# Designing a nanobody against a mycobacterial WXG100 protein

This site asks a binder to cover nonpolar side chains on a mostly helical surface while accommodating the acidic and basic groups beside them. The target is a WXG100 family type VII secretion protein from Mycobacteriaceae. All structures and binding effects here are computed, not measured.

Target sequence: MTVLHARFSEMIAAAERLIQGSEAVKSRYGSTKTDVEQLLQGSWKGIAPEVHTELWEDWDEGFELVQTAMTEMAMKIIAAAKDFRRASSEL

Starting nanobody: EVQLQASGGGLVQPGGSLRLSCAASGIILSDALVSWYRQAPGKQREVVATIFINGKTIYQDSVEGRFTISRDMAKNTVYLQMNSLKPEDTAVYFCNADLTDENGRSYWGQGTQVTVSS

Predicted starting complex, target first:
């Protein structure tokens, strides 16, 4: 009797949670970056600042790729939800 | 009876802007998942932008930063502001609203043609 099915509303909620999670991660990343930059400006006097800057730029690029992937996943979940609801309304 | 009326399409030059409108009657758009789709000749219909019930928005990568979906609750209307238009944006644009409750349905507006050509 009980069959595990994802309902339309549950799939849309999952996509919403994915987007909310993406935004929360972005906010935390931005806060962490600001804190680290303040620490380095106050305490960093060596040549290594260029190395830290390059690493931070690499992180920024990788982070943006992750954000894009999470958005694409949310869009795919929504598309699947619409297809599932359409198929379920058929005989 | 639910009706969605999409409008605001037209012919523009590359780099131009258009604002599409999707006005609804018989349904409250702020209670629905609302999306803009587009379909170019010979291609599959694709989602361009979505606004969730909670107001969050997501965009197809190719339009991120150029297009903005928004809604006006007082007018029961959803908009797509399209800036920096490119020939690749040429398509028929459709608005779609999905009610998310257990008996929810999907509603589609008529398409509005957007042509970006020099």
């Amino acid at each position: 009797m009980t069959v595990l099915h994802a309902r339309f509303s549950e799939m849309i909620a999952a996509a919403e949670r994915l987007i909310q999670g993406s935004e929360a991660v972005k906010s935390r990343y931005g806060s962490t970056k600001t804190d680290v930059e303040q620490l380095l400006q106050g305490s960093w006097k060596g040549i290594a600042p260029e190395v830290h800057t390059e690493l931070w730029e690499d992180w920024d690029e990788g982070f943006e790729l992750v954000q894009t992937a999470m958005t694409e996943m949310a869009m795919k979940i929504i598309a699947a939800a619409k297809d599932f609801r359409r198929a379920s309304s058929e005989l | 009876e639910v009706q969605l009326q999409a409008s605001g399409g037209g012919l523009v030059q590359p780099g131009g802007s258009l604002r599409l409108s999707c006005a609804a009657s018989g349904i409250i758009l702020s209670d629905a998942l609302v999306s803009w789709y587009r379909q170019a000749p010979g291609k599959q219909r694709e989602v361009v932008a979505t606004i969730f019930i909670n107001g969050k928005t997501i965009y197809q990568d190719s339009v991120e930063g150029r297009f903005t979906i928004s809604r006006d609750m007082a007018k029961n209307t959803v908009y797509l502001q399209m800036n920096s238009l490119k020939p690749e944006d040429t398509a028929v644009y459709f608005c779609n609203a999905d009610l998310t409750d257990e008996n929810g349905r999907s509603y589609w507006g008529q398409g509005t043609q957007v042509t970006v050509s020099s």

Numbering runs sequentially along each chain, without an antibody scheme. In the starting model, the nanobody's CDR1 and CDR2 loops cover target Ile12, Ala15, Ile19, Met75 and Ile78, while CDR3 meets target Phe8, Lys82 and Arg85. Each variant is made from the template, meaning the best design so far, and every edit is in the binder.

## 1. L33A+D101N

Binder Leu33 in CDR1 rests on target Ile12, and Asp101 in CDR3 grazes target Arg85. Applied to the template, the pair is predicted to disfavor binding strongly. No reliable pose emerges. Alanine may be too short to reach the isoleucine, though the edits are not tested separately.

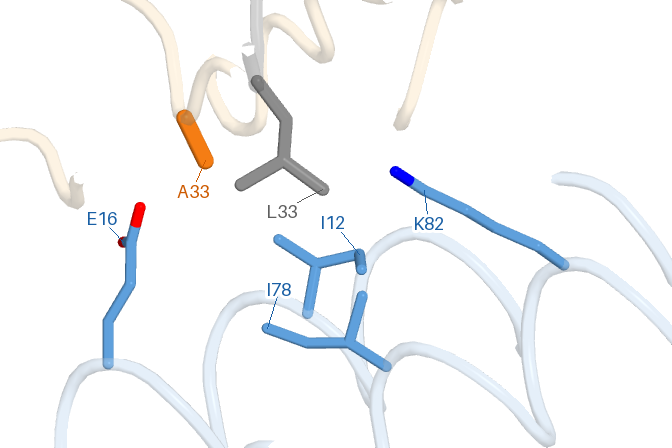
L33A beside target Ile12, Glu16, Ile78 and Lys82, with the old side chain gray, the new one orange and target residues blue. The close-ups each come from a single predicted structure, whose polar contacts are dashed; the text follows the consensus of the predictions, so the two can differ.

## 2. N96F+S106A

In CDR3, Asn96 hydrogen-bonds to target Lys82, and Ser106 lightly touches target Arg85. The computed outcome is strongly negative for binding, and the complex cannot be modelled with confidence. Phenylalanine cannot replace the amide's hydrogen bond, which may leave the lysine poorly satisfied.

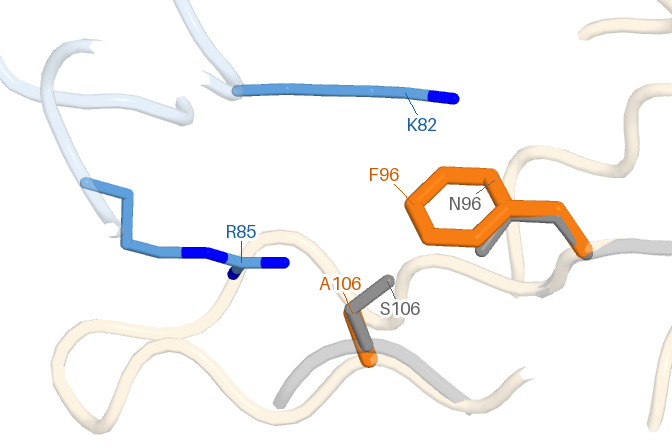
N96F+S106A laid onto the template's pose, near target Lys82 and Arg85.

## 3. F52W+I58L

In CDR2, Phe52 lies against target Ile12, Ala15, Glu16 and Ile78, while Ile58 meets target Ile19 and Met75. These edits seem to hurt predicted binding badly, leaving no dependable pose. Both replacements remain hydrophobic, so size or shape probably matters at one position or both.

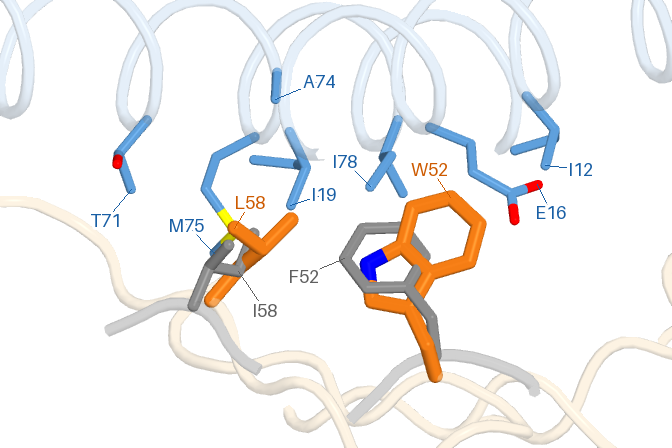
F52W+I58L among target Ile12, Glu16, Ile19, Met75 and Ile78.

## 4. T50M+F52K

Thr50 in CDR2 just reaches target Ile78, part of the patch under binder Phe52. Relative to the template, modelled binding deteriorates sharply. The nanobody's placement becomes uncertain. Burying a lysine against nonpolar residues is likely costly, and methionine could add crowding.

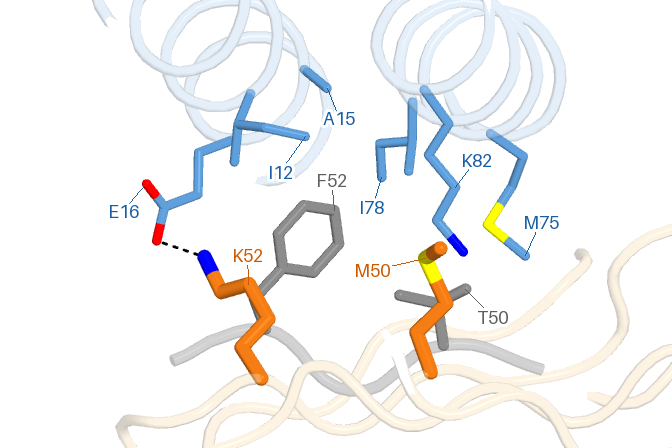
T50M+F52K near target Ile12, Ala15, Glu16, Met75 and Ile78.

## 5. T100N+G104K

In CDR3, Thr100 contacts target Phe8, and the Gly104 backbone hydrogen-bonds to target Arg85. In the prediction, the pair appears to impair binding severely, with no trustworthy pose. Asparagine may suit the aromatic ring poorly, or lysine may repel the arginine.

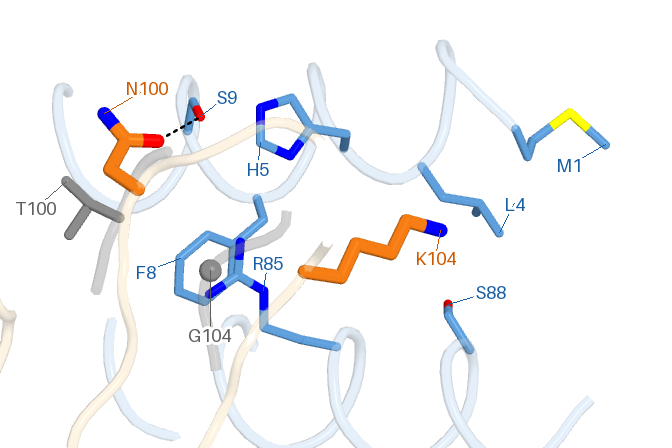
T100N+G104K near target His5, Phe8, Ser9 and Arg85.

## 6. T100M+E102D

Binder Thr100 sits on target Phe8, while Glu102, also in CDR3, has no steady partner. With these edits swapped in, the nanobody is a stronger predicted binder, and this variant becomes the template.

Binder Met100 spreads across target Phe8, Ser9 and Ile12. Binder Asp102 lies against target Arg7, forms a salt bridge with it, and hydrogen-bonds to the backbone of target Phe8. Flexible methionine plausibly covers more nonpolar surface, while the shorter acid may hold its charge in a better place. Either or both could explain the gain.

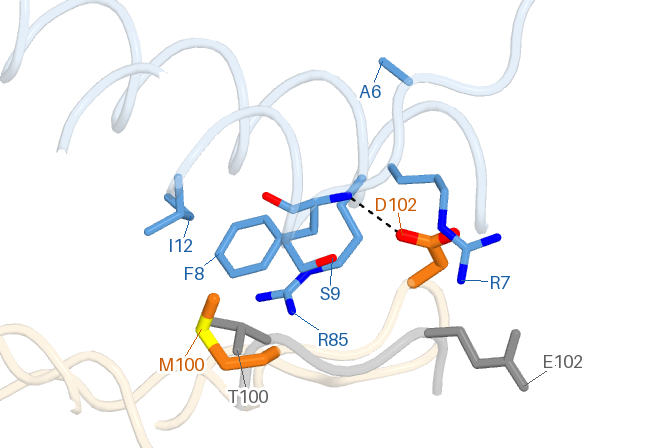
T100M+E102D with target Arg7, Phe8, Ser9 and Ile12.

## 7. N96Q+D98E

Binder Asn96 hydrogen-bonds to target Lys82. Asp98 in CDR3 touches target Phe8 and forms salt bridges with target Lys82 and Arg85. Lengthening both side chains is predicted to disfavor binding.

Binder Gln96 keeps the hydrogen bond, and binder Ser35 gains one to the same lysine. However, binder Glu98 bridges only to target Arg85 and leaves target Phe8, and framework Asp61 loses target Thr68. The shorter side chains may fit this basic pair more closely.

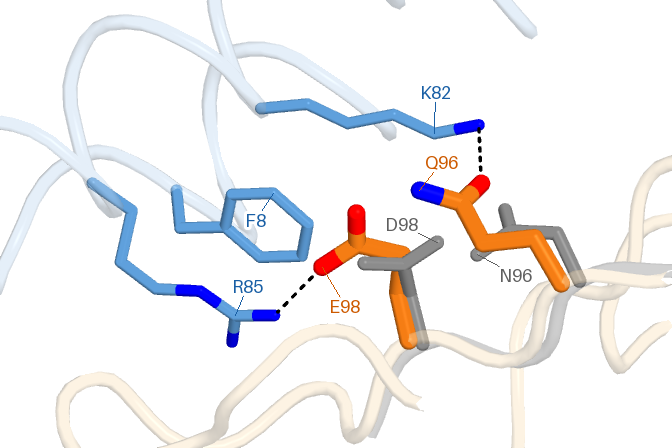
N96Q+D98E beside target Phe8, Lys82 and Arg85.

## 8. K56G+D101S

Lys56 in CDR2 touches target Ile19 and forms a salt bridge with target Glu23, while the binder's Asp101 backbone hydrogen-bonds to target Arg85. The computed outcome is roughly flat for binding, so the template stays.

Binder Ser101 keeps the backbone bond, which needs no particular side chain. Binder Gly56 has no lasting contact, but binder Phe52 gains target Ala15, and binder Ile58 gains target Thr71 and Ala74. The salt bridge may be worth little, or the added packing may offset its loss.

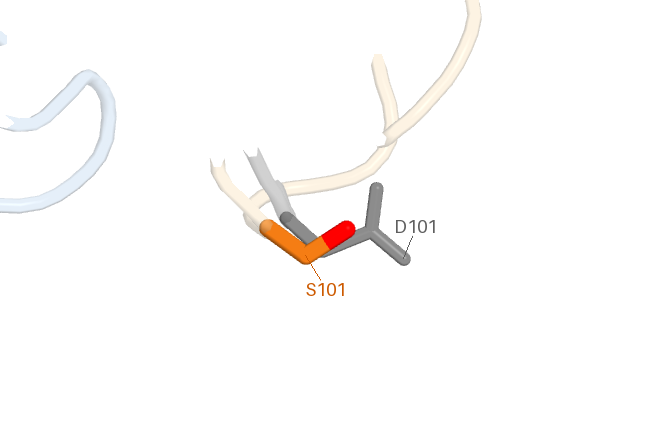
D101S, with no target residue close enough to be drawn.

## 9. F52Q+I58T

Binder Phe52 covers target Ile12, Glu16 and Ile78, and binder Ile58 covers target Ile19 and Met75. The polar replacements seem to hurt modelled binding greatly. No convincing pose remains, perhaps because amide and hydroxyl groups give up water without finding partners on this patch.

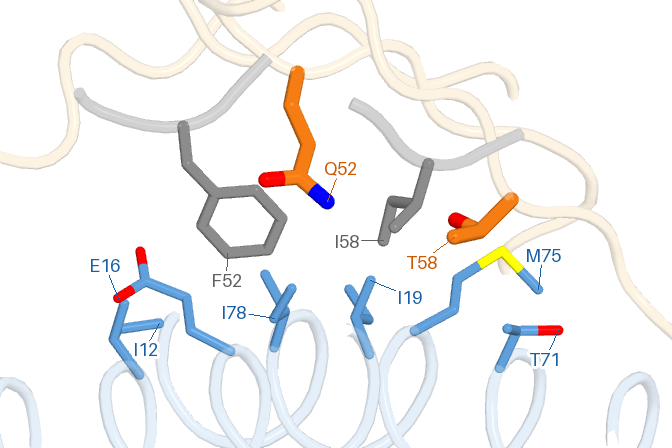
F52Q+I58T near target Ile12, Glu16, Ile19, Met75 and Ile78.

## 10. L33P+S35T

In CDR1, Leu33 contacts target Ile12, and Ser35 skims target Lys82. Predicted binding falls far below the template's, and the pose is unresolved. Proline removes a backbone hydrogen-bond donor and may distort the strand, although threonine could also contribute.

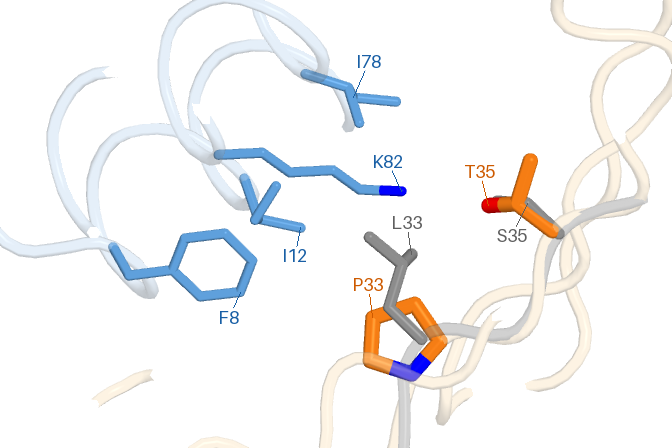
L33P+S35T laid onto the template's pose, near target Phe8, Ile12, Ile78 and Lys82.

## 11. N54S+G104A

Asn54 in CDR2 brushes target Glu16, and binder Gly104 bonds to target Arg85 through its backbone. The pair appears to improve computed binding and is carried forward into the template.

Binder Ser54 now hydrogen-bonds to target Glu16, binder Ala104 keeps the backbone bond, and binder Phe52 regains target Ala15. The small hydroxyl may meet the carboxylate more easily, and alanine may steady the loop. Their shares of the gain are unknown.

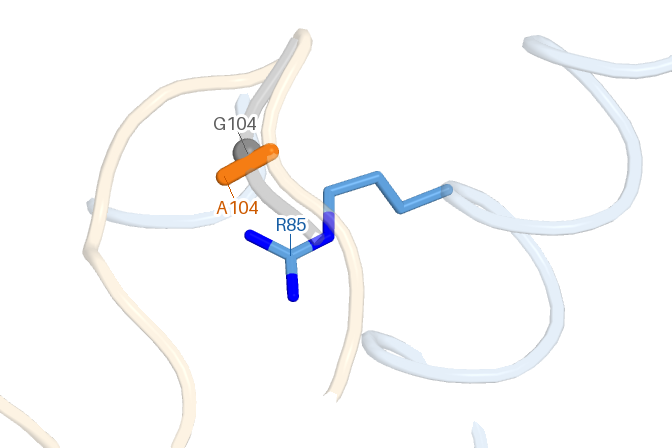
G104A beside target Arg85.

## 12. S35N+F52L

Binder Ser35 only grazes target Lys82, whereas binder Phe52 spans target Ile12, Ala15, Glu16 and Ile78. With both replaced, the nanobody ends up a weaker predicted binder.

Binder Asn35 remains marginal, and binder Leu52 retains only target Glu16. Binder Leu33 also loses target Ile12, and binder Asp102 loses its salt bridge to target Arg7. Leucine probably fills the ring's space incompletely.

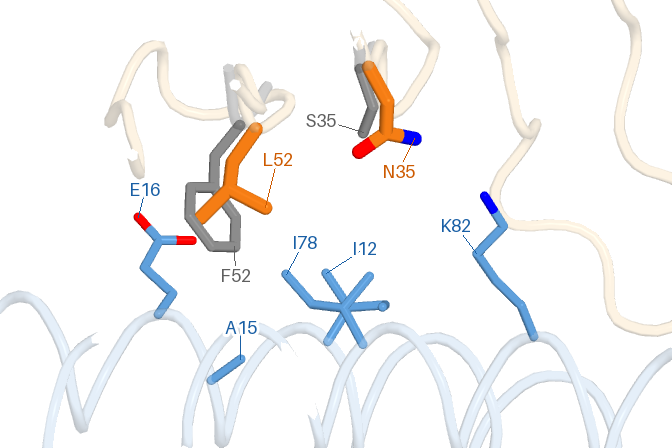
S35N+F52L with target Ile12, Ala15, Glu16, Ile78 and Lys82.

## 13. L33K+S106R

Binder Leu33 leans on target Ile12, and binder Ser106 sits at the fringe of target Lys82 and Arg85. Applied to the template, these edits strongly disfavor modelled binding. The nanobody adopts a different pose, in which neither new residue holds a contact. Lost nonpolar packing and repulsion from the basic pair are both plausible causes.

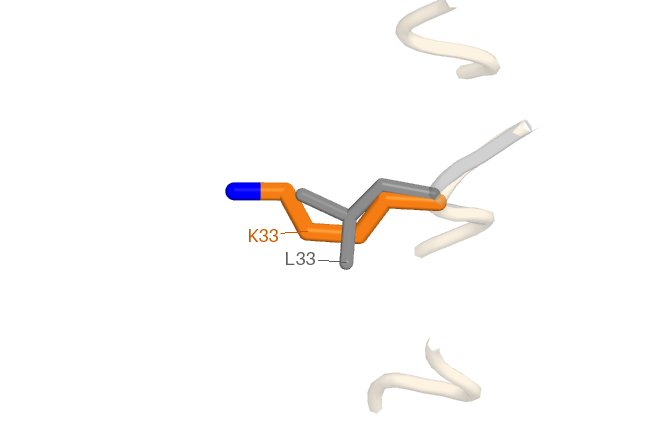
L33K with the template laid onto the variant's pose and no target residue near enough to be drawn.

## 14. L33N+L99F

Binder Leu33 meets target Ile12, and Leu99 in CDR3 hydrogen-bonds to target Arg85 through its backbone. The computed result is strongly negative for binding, with no reliable pose to inspect. Every variant replacing Leu33 so far fares badly, which suggests that its nonpolar bulk matters, but each carries a second edit.

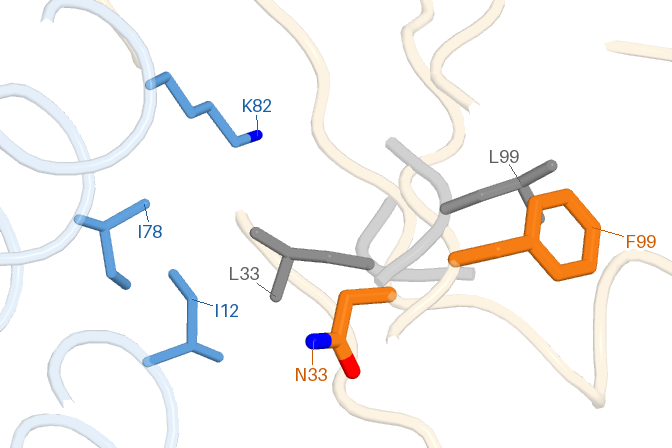
L33N+L99F near target Ile12, Ile78 and Lys82.

## 15. K56R+I58V

Binder Lys56 lies along target Ile19, Gln20 and Glu23, forming a salt bridge with the last. Binder Ile58 touches target Ile19 and Met75. The edits seem about neutral for predicted binding and are not kept.

Binder Arg56 bridges to both target Glu16 and Glu23, and binder Val58 keeps the isoleucine's partners, while binder Phe52 loses target Ala15. An extra salt bridge may bring little here because water competes for the charges.

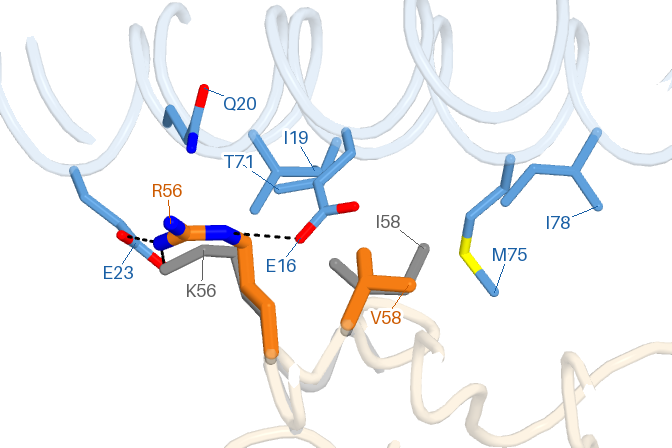
K56R+I58V with target Glu16, Ile19, Gln20, Glu23 and Met75.

## 16. F52Y+R105P

Binder Phe52 occupies the patch around target Ile12 and Ile78, while Arg105 in CDR3 scarcely reaches target Arg85. Relative to the template, expected binding deteriorates steeply.

Binder Tyr52 trades target Ala15 for Ile19, and binder Asp102 gains hydrogen bonds to target Ser9. Target Lys82, however, loses its hydrogen bond to framework Tyr37 and its packing with binder Asp98. The added hydroxyl may shift the interface, or proline may reshape CDR3. The contacts do not fully explain so large a drop.

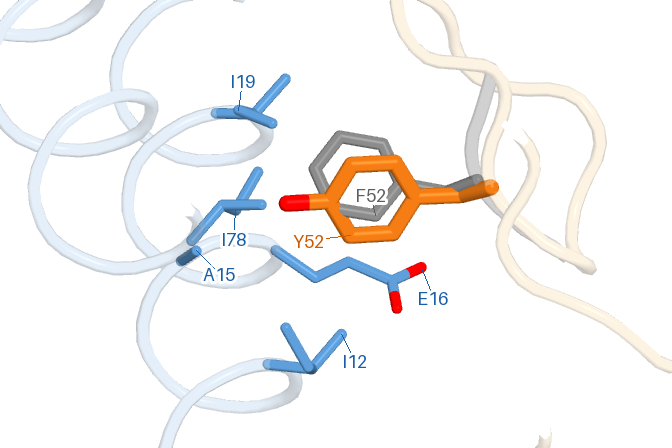
F52Y among target Ile12, Ala15, Glu16, Ile19 and Ile78.

## 17. F52L+I58T

Binder Phe52 and Ile58 together cover the nonpolar strip that includes target Ile12, Ile19, Met75 and Ile78. Swapping in leucine and threonine gives a much weaker predicted binder.

Binder Leu52 again holds only target Glu16, although binder Thr58 still touches target Ile19 and Met75. CDR3 loses some contacts with target Arg7, Phe8 and Arg85, and framework Asp61 approaches the like charge of target Glu72. New contacts from binder Ser35 and Ala104 apparently cannot compensate. Reduced nonpolar coverage may let the whole interface slip.

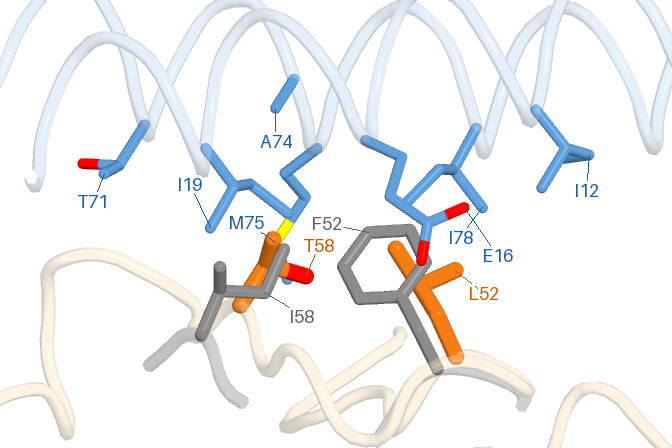
F52L+I58T near target Ile12, Glu16, Ile19, Met75 and Ile78.

## The best design and what the target wants

The best design is variant 11, which carries N54S+T100M+E102D+G104A. Its predicted binding is far better than the starting nanobody's, and its modelled interface is moderately confident.

Final sequence: EVQLQASGGGLVQPGGSLRLSCAASGIILSDALVSWYRQAPGKQREVVATIFISGKTIYQDSVEGRFTISRDMAKNTVYLQMNSLKPEDTAVYFCNADLMDDNARSYWGQGTQVTVSS

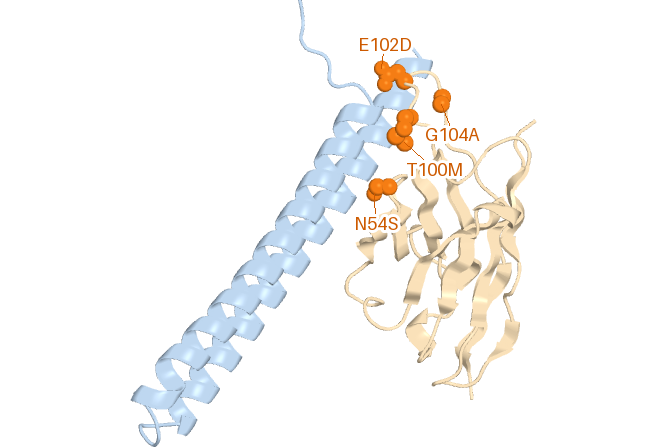
The whole final complex, with the target pale blue, the binder pale orange and the side chains that differ from the start as orange spheres.

The predictions favor a closely fitted nonpolar core: binder Leu33 on target Ile12, binder Phe52 between target Ile12 and Ile78, and binder Ile58, or perhaps valine, on target Ile19 and Met75. In CDR3, they favor methionine at 100 across target Phe8 and Ile12, and aspartate at 102 facing target Arg7.

Target Lys82 is best served by binder Tyr37, Asn96 and Asp98. Target Arg85 takes the same aspartate plus backbone hydrogen bonds from binder positions 99, 101 and 104. A small residue at 104 is favored together with serine at 54, which faces target Glu16. Binder position 56 appears tolerant.

Because all edits come in pairs, preferences at single positions remain inferences. The predictions argue against replacing binder Leu33 or Phe52, even with another aromatic at 52, and against lengthening binder residues 96 and 98 together. They also favor keeping new prolines and added positive charge away from the surface that faces target Ile12, Lys82 and Arg85.